The starting design is a 65-residue minibinder, made of two helices and three strands, set against a glycosyltransferase from Microcystis aeruginosa. Every structure and binding outcome described here is a computational prediction, and none has been measured.

Target sequence: MGEPQCILPLKERPPYLIVFGSKHNRPLVYTKFSKNLLKACRALGIERIYDVGYPCDLSTTEGQFKGIEIIPMGFQPHQVVSELMLTSRGGFLDYSRFPRDLGKSTVFAAYAAHGLVPVLTDYNPSEADGVENNKHYLVADENLSSLDLTQLQQVADNAHRWYQDHNLIKVAKFYGSYFNPEVKPDFGN

Starting binder sequence: MSDEEIAEKMLKIFKEKFGDVSDNGSFFVYKDDDEIIVQLNYYDEEDGELKAKELAFEELERRLR

This is the structural model for those sequences.
């Protein structure tokens, strides 16, 4: 996903959540982690989920997501996926199978780049990630409570700032600073 | 060399090495132990998934000279 052109404040975004991911991981979001997903939706005040990627069976969600519409989008061009992320308040991913490597996740990086609130399943962080629970992401466990838009905006801003410290502009400036040492990237971790 | 020119050269190197990467993505930098890793994150339009390819900073530096 290229660099997003315009980052909206969360208060200007509709109460949507994107579930973007591989055909391997996304079905688990609606089965094994459906309670975590619902908790994320309640915490962020979500009224609609956009499910983006290889079609998966959503029948297990029937009757569980009252007041929340789940829209299967299937495969979409990258521009459509980016627009959905830019207009979503949050993004949900299961990263429980890859502990201590969130900083390498392409989906997490995409969520951070688009200025939304990343929400994870159970995750065991590492100091090497440079990201922290309740700062750059939320964990959708039984302890997650509803947050207001000010609190959510702080998380989205922290995640976006982390992304900006690691993106294309930083890399280009790093190579430039190799020949001009006054400009150095900050890797944060 | 401008930031845009560096980014274009980096993308060319990744395309030459890996062959099937897309230009719809972005570069991401992280540190793994004592090594700086440059990761190209891109969207594969054929399977609707985000993909990553990686090169060490040292290898990119050699190729950019």
């Amino acid at each position: 996903m290229g660099e997003p052109q315009c980052i909206l404040p969360l208060k200007e975004r509709p109460p949507y959540l994107i579930v973007f991911g591989s055909k391997h991981n996304r079905p688990l979001v609606y089965t094994k982690f459906s309670k975590n997903l619902l908790k994320a939706c309640r915490a962020l005040g979500i009224e609609r989920i956009y499910d983006v990627g290889y079609p998966c069976d959503l029948s297990t969600t029937e009757g569980q997501f009252k007041g929340i519409e789940i829209i299967p989008m299937g495969f979409q061009p990258h521009q459509v996926v980016s627009e959905l992320m830019l207009t979503s308040r949050g993004g949900f991913l299961d990263y429980s199978r890859f502990p201590r490597d969130l900083g390498k996740s392409t989906v997490f990086a995409a969520y951070a780049a688009h200025g939304l609130v990343p929400v994870l399943t159970d995750y065991n962080p590492s100091e090497a990630d440079g990201v922290e629970n309740n700062k750059h992401y939320l964990v959708a466990d039984e302890n997650l409570s509803s947050l207001d838009l000010t609190q959510l905006q702080q998380v989205a801003d922290n995640a976006h700032r982390w992304y900006q410290d690691h993106n294309l502009i930083k890399v280009a400036k790093f190579y430039g600073s190799y020949f001009n040492p006054e400009v150095k990237p900050d890797f944060g971790n | 060399m401008s930031d845009e020119e560096i980014a274009e050269k980096m993308l060319k190197i990744f395309k030459e090495k890996f062959g099937d990467v897309s230009d719809n993505g972005s570069f991401f930098v992280y540190k793994d132990d004592d090594e700086i890793i440059v990761q190209l994150n891109y969207y594969d339009e054929e399977d609707g998934e985000l993909k990553a390819k990686e090169l060490a900073f040292e290898e990119l530096e050699r190729r950019l000279r």

The binder's first strand lies along the target, with backbone hydrogen bonds from Phe27 and Val29 to target Leu168 and His166. On one side, binder Tyr43 and Leu50 rest against target Met1 and Phe20, and binder Glu45 hydrogen bonds to target His78. On the other, the binder's helices meet the target stretch from Ala172 to Tyr178. Each mutant is built from, and compared with, the best design so far, called the reference. Substitutions always refer to the binder.

The first mutant, with glutamate in place of Asp3, leucine in place of Met10 and tyrosine in place of Phe57, should bind the target more avidly than the starting design. In the first helix, the longer Glu3 forms a salt bridge with target Lys173, which aspartate only touched, and Leu10 trades target Tyr175 for Phe179. In the second helix, Tyr57 also leaves Tyr175, lying against target Tyr178, Phe179 and Pro185 and hydrogen bonding to the Tyr178 backbone. Either charge pairing or nonpolar packing could account for the gain. All three substitutions enter the reference.

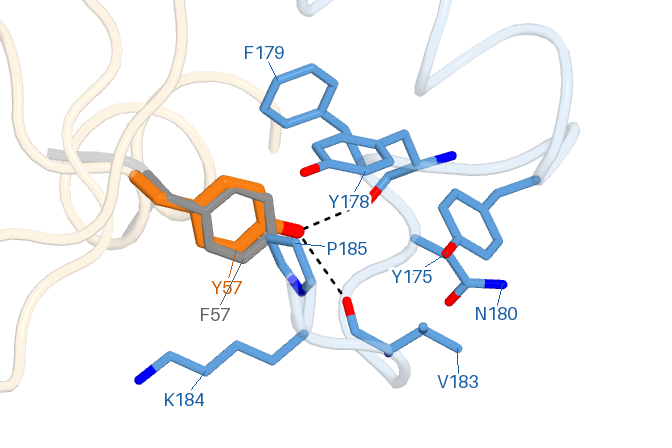
Tyrosine in place of Phe57 near target Tyr175, Tyr178, Phe179 and Pro185, with the old side chain gray, the new one orange and target residues blue. Each close-up shows one of several predicted models, with close polar atoms joined by dashes; only those that persist from model to model count as bonds in the text.

For arginine in place of Glu3, methionine in place of Glu45 and threonine in place of Arg65, the computed outcome is strongly negative for binding. The mutant cannot be placed on the target with confidence, so only the old contacts are informative. Arginine puts a positive charge where glutamate paired with target Lys173, methionine cannot reproduce the glutamate's hydrogen bonding to target His78, and the terminal Arg65 had touched target Pro181. Any of these could contribute, and none is kept.

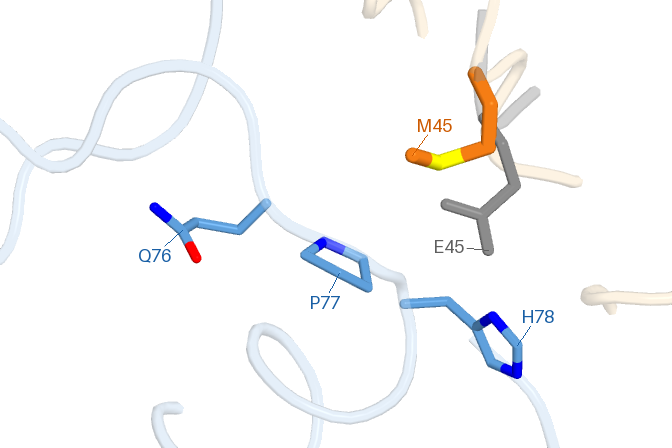
Methionine in place of Glu45, beside target Gln76, Pro77 and His78.

Against the reference, phenylalanine in place of Leu50 is predicted to leave a poorer binder. On the third strand, leucine sits among target Met1, Phe20, Thr106 and Val107. The ring retains these neighbours and also reaches Met85 and Ala110, but binder Asn24 loses its backbone hydrogen bond to target Met1. The extra bulk may disturb the surrounding fit more than the added contact can repay. Leucine stays.

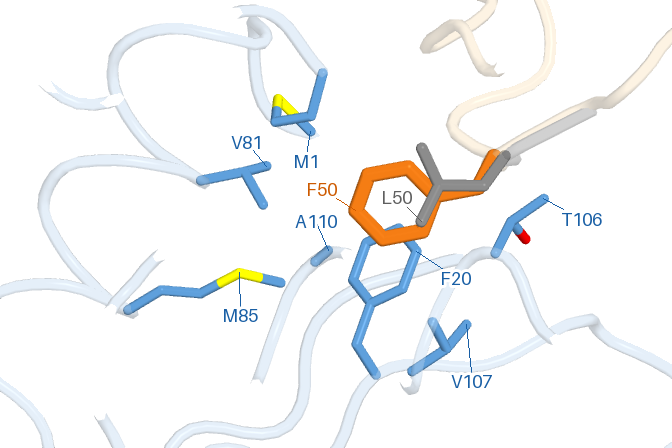
Phenylalanine in place of Leu50, among target Met1, Phe20, Met85, Thr106, Val107 and Ala110.

It seems from the prediction that the mutant with valine in place of Tyr43 binds far less strongly than the reference, and no reliable arrangement of the complex emerges. From the second strand, tyrosine lies against target Met1, Phe20, His78 and Val81 and hydrogen bonds to the Gln76 backbone. Valine has neither the reach nor the hydroxyl group to do the same. Because this is the only substitution, Tyr43 appears to be an anchor of the interface, and it is retained.

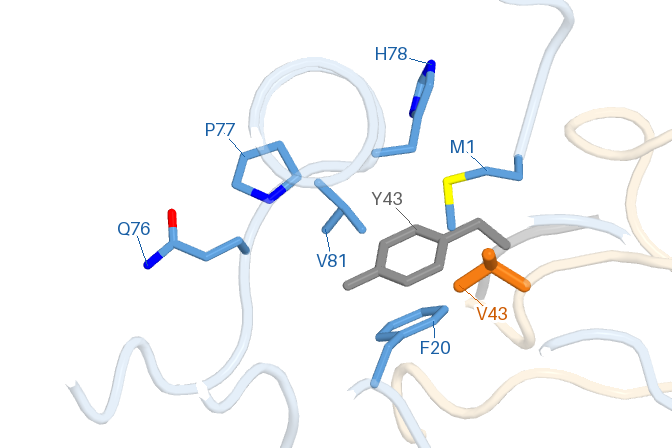
Valine in place of Tyr43, with target Met1, Phe20, Gln76, His78 and Val81.

Against the reference, the mutant with leucine in place of Tyr30 wins on predicted affinity. This first-strand tyrosine rested only on target Lys104, whereas leucine also meets Gly103 and Trp162. Elsewhere, binder Asn41 gains a hydrogen bond to the backbone of target Thr106, and binder Glu54 gains a salt bridge with Lys104. The smaller, branched side chain probably fits this nook better and lets the sheet settle against the target. This mutant becomes the reference.

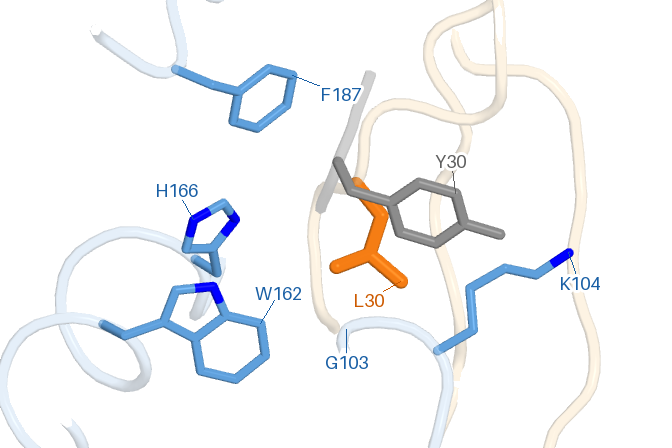
Leucine in place of Tyr30, next to target Gly103, Lys104 and Trp162.

With tyrosine in place of each of Leu30, Asp33 and Ile36, and tryptophan in place of Val38, the binder's predicted affinity falls. Tyr30 again touches only target Lys104, and Tyr36 gives up the isoleucine's contacts with target Pro185 and Phe187. Loop position 33 makes no lasting contact in either form. Trp38 reaches target Phe174 and Tyr175 where valine only grazed Leu168, but the binder shifts on the target. Reversing the previous gain may explain part of the loss, and crowding by the other rings may add to it. The reference is unchanged.

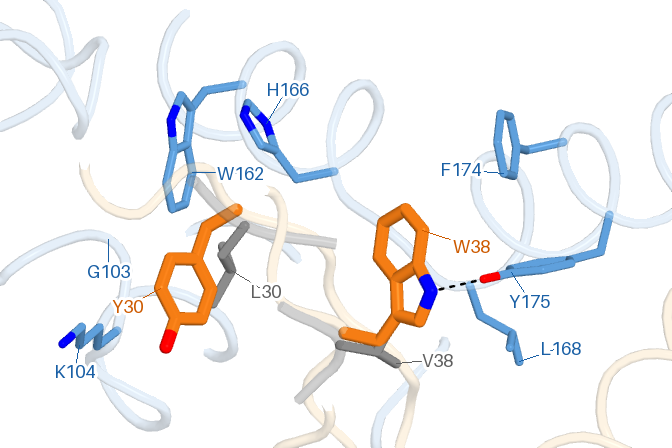
Tyrosine in place of Leu30 and tryptophan in place of Val38, with target Lys104, Trp162, Leu168, Phe174 and Tyr175.

The mutant with threonine in place of Phe28 should bind the target about as well as the reference does. The first-strand ring lay against target Ala109, Tyr163 and Asn167, while threonine only brushes Tyr163, His166 and Leu168. Binder Phe27 and Val38 pick up contacts with target Ile169 and Leu168 respectively, which may compensate. A large ring therefore seems dispensable here, though the substitution offers no advantage and is not adopted.

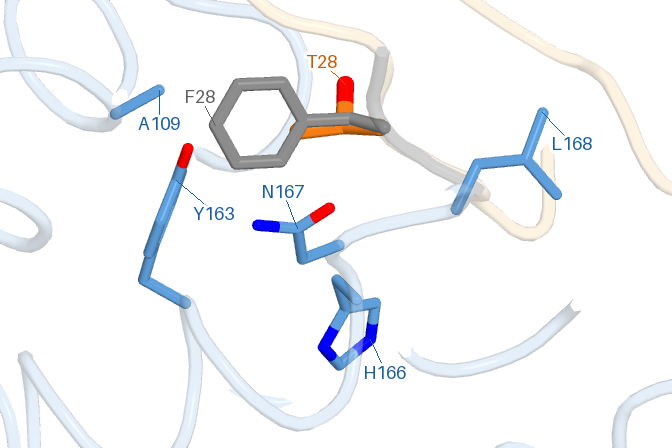
Threonine in place of Phe28, near target Ala109, Tyr163, His166, Asn167 and Leu168.

For glutamate in place of Asp47, the computed outcome is positive for binding. Both acids sit in a loop and make only glancing contact with target Phe75, and the hydrogen bond from binder Asn41 to target Thr106 disappears. The contacts do not explain the improvement. Glu47 is carried into the reference.

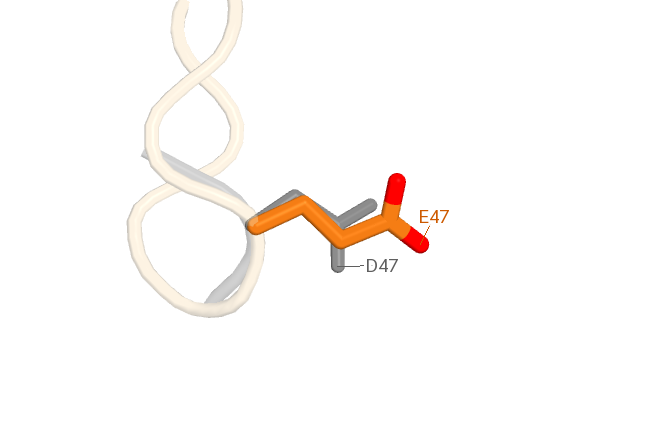
Glutamate in place of Asp47, with no target residue close enough to be drawn.

Against the reference, leucine in place of both Ile6 and Phe28, phenylalanine in place of Tyr57 and methionine in place of Glu61 are together predicted to make a better binder. Leu6 keeps target Ile169 and adds Tyr178, while Leu28 keeps target Tyr163 and His166 but lets go of Ala109. Phe57, the original residue, loses the tyrosine's hydrogen bond and retains only target Pro185. Met61 exchanges contact with target Phe179 and a salt bridge with Lys184 for packing against Tyr178 and Pro181. Binder Glu3 now pairs with target Lys170, and binder Ser26 hydrogen bonds to target Tyr163. Nonpolar cover around Tyr178 may help, but the credit cannot be divided. All four substitutions join the reference.

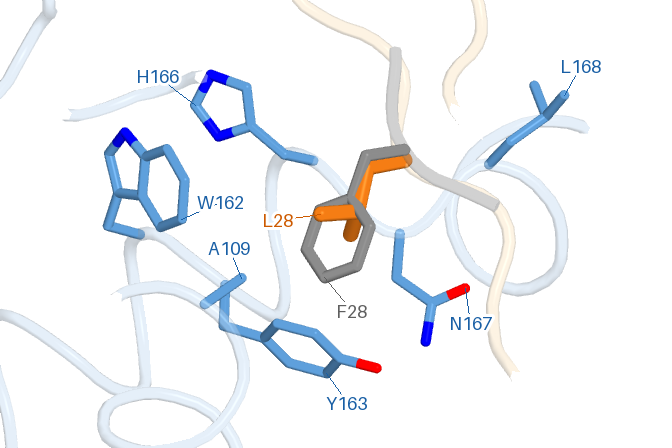
Leucine in place of Phe28, beside target Ala109, Trp162, Tyr163 and His166.

It seems, as modelled, that the mutant with phenylalanine in place of both Met1 and Ser26, histidine in place of Asn24 and leucine in place of Lys51 binds less strongly than the reference. Binder residue 1 moves from target Phe179 to Asn180. His24 hydrogen bonds to target His78 but lacks the asparagine's backbone bond to Gly2. Phe26 touches target Ala109 and Tyr163 at the cost of the serine's hydrogen bond, and position 51 remains marginal. The Glu3 salt bridge also breaks. These lost polar pairings plausibly outweigh the new contacts, and the set is discarded.

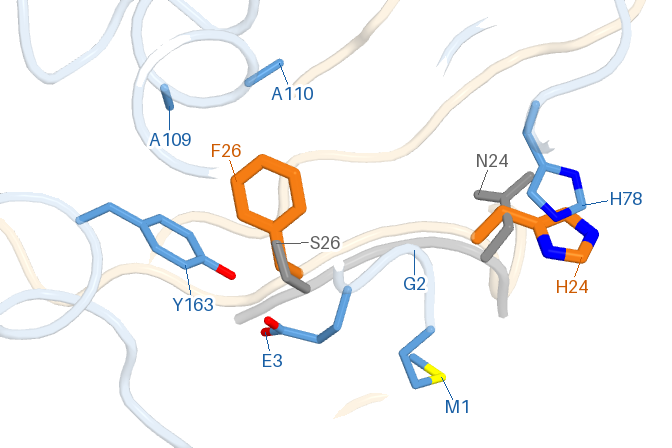
Histidine in place of Asn24 and phenylalanine in place of Ser26, with target Gly2, His78, Ala109 and Tyr163.

Against the reference, the mutant with valine in place of Leu50 loses on predicted affinity. The shorter side chain still meets target Met1, Phe20 and Thr106 but no longer reaches Val107. Taken with the phenylalanine result, this suggests a pocket matched to leucine, which valine underfills and an aromatic ring crowds. Leu50 remains.

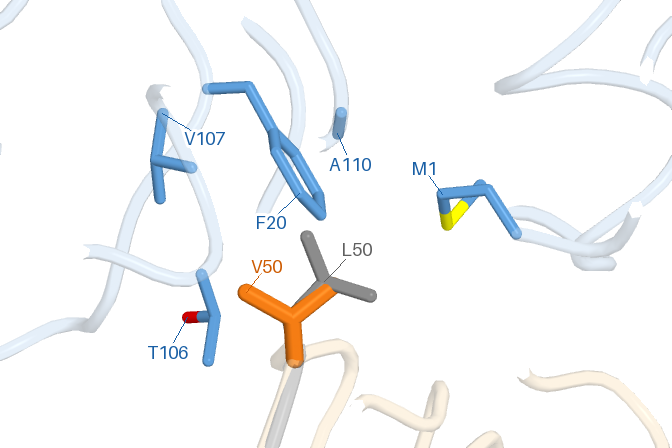
Valine in place of Leu50, among target Met1, Phe20, Thr106 and Val107.

With alanine in place of Leu40, the binder's predicted affinity holds steady. Neither side chain at this second-strand position makes a persistent contact with the target, which is consistent with the lack of effect. The reference keeps leucine.

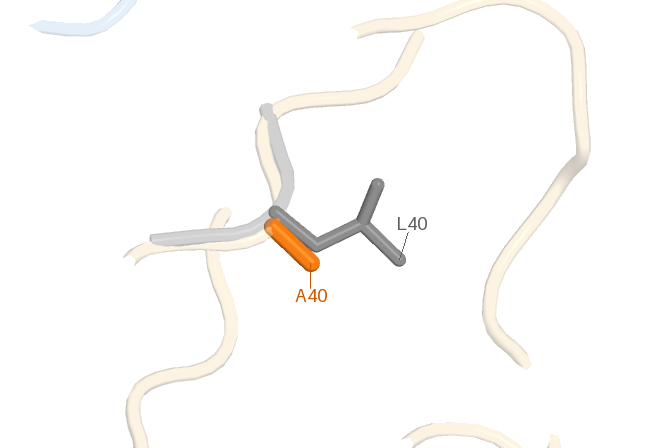
Alanine in place of Leu40, with no target residue near enough to be shown.

The mutant with aspartate in place of both Glu3 and Met61, phenylalanine in place of Leu50 and leucine in place of Phe57 should bind less avidly than the reference. The shorter Asp3 loses the salt bridge with target Lys170, and Phe50 again extends to target Met85 and Ala110. Leu57 moves from target Pro185 to Tyr178, and Asp61 keeps Tyr178 but loses Pro181. Since Phe50 was unfavorable alone, it is a likely contributor, and the cost of the others remains uncertain. None is kept.

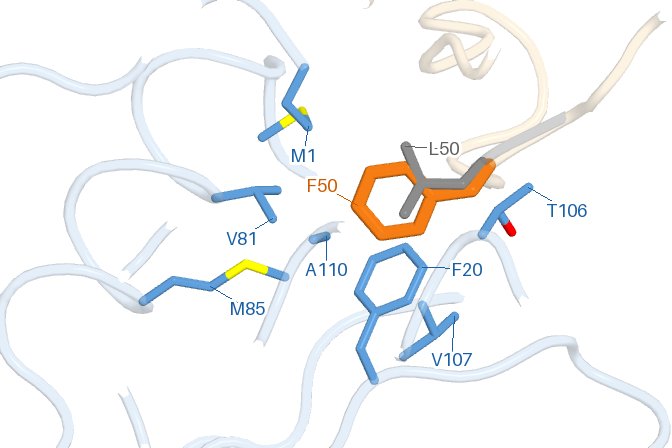
Phenylalanine in place of Leu50, with target Phe20, Val81, Met85, Val107 and Ala110.

For leucine in place of Phe27, aspartate in place of Glu45, serine in place of Glu54 and glutamate in place of Met61, the computed outcome is negative for binding. Leu27 preserves the backbone bond to target Leu168, although its side chain turns from Ile169 to Leu168. Asp45 preserves the hydrogen bonds to target His78. Ser54, on the third strand, cannot maintain the salt bridge with target Lys104, and Glu61 leaves target Tyr178 and Pro181 for Phe179. Those last two changes are plausible causes, but neither is isolated. The reference stands.

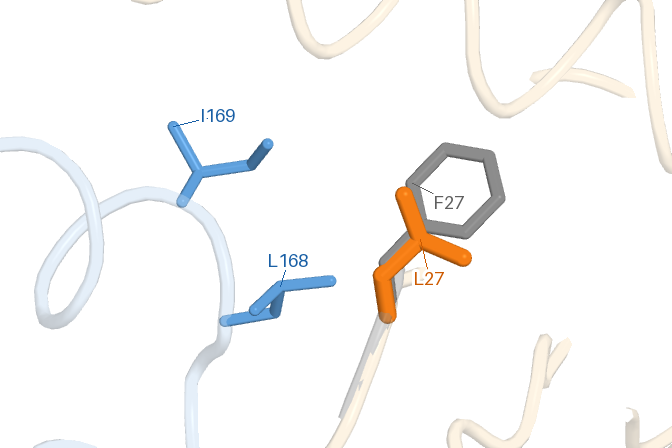
Leucine in place of Phe27, beside target Leu168 and Ile169.

Against the reference, tyrosine in place of Met61 is predicted to leave binding essentially unchanged. The ring keeps target Tyr178 and exchanges Pro181 for Phe179, so either large, uncharged side chain seems able to cover this patch. Methionine is retained.

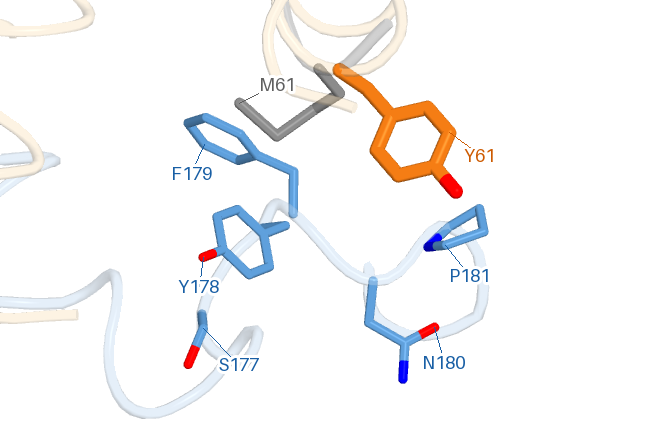
Tyrosine in place of Met61, near target Tyr178, Phe179 and Pro181.

The best design is therefore the mutant that introduced Leu6, Leu28 and Met61 and restored Phe57, while inheriting Glu3, Leu10, Leu30 and Glu47. It is predicted to bind far better than the starting design, with a confidently modelled interface.

Final binder sequence: MSEEELAEKLLKIFKEKFGDVSDNGSFLVLKDDDEIIVQLNYYDEEEGELKAKELAFEELMRRLR

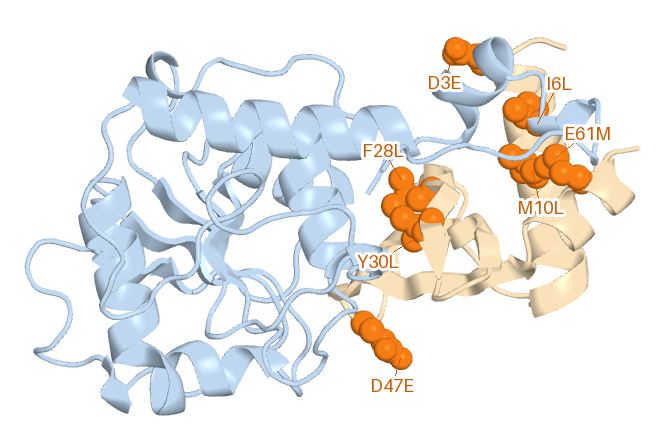
The final complex, with the target pale blue, the binder pale orange and the side chains that differ from the start as orange spheres.

For this target, the predictions favor a binder strand paired through its backbone with target His166 and Leu168, supported by side chains of well-matched size. The clearest preferences are tyrosine at binder position 43, against target Phe20 and Val81, leucine at 50, between target Phe20 and Val107, and leucine over tyrosine at 30, beside target Trp162. Less certainly, they favor a large uncharged residue at 61 near target Tyr178, glutamates at 3 and 54 facing target Lys170 and Lys104, and an acid at 45 for target His78. Positions 28 and 40 tolerate smaller residues, and glutamate is preferred at 47 for no evident reason. The predictions argue against shrinking Tyr43, resizing Leu50, or adding several aromatic rings at the expense of existing hydrogen bonds and close packing.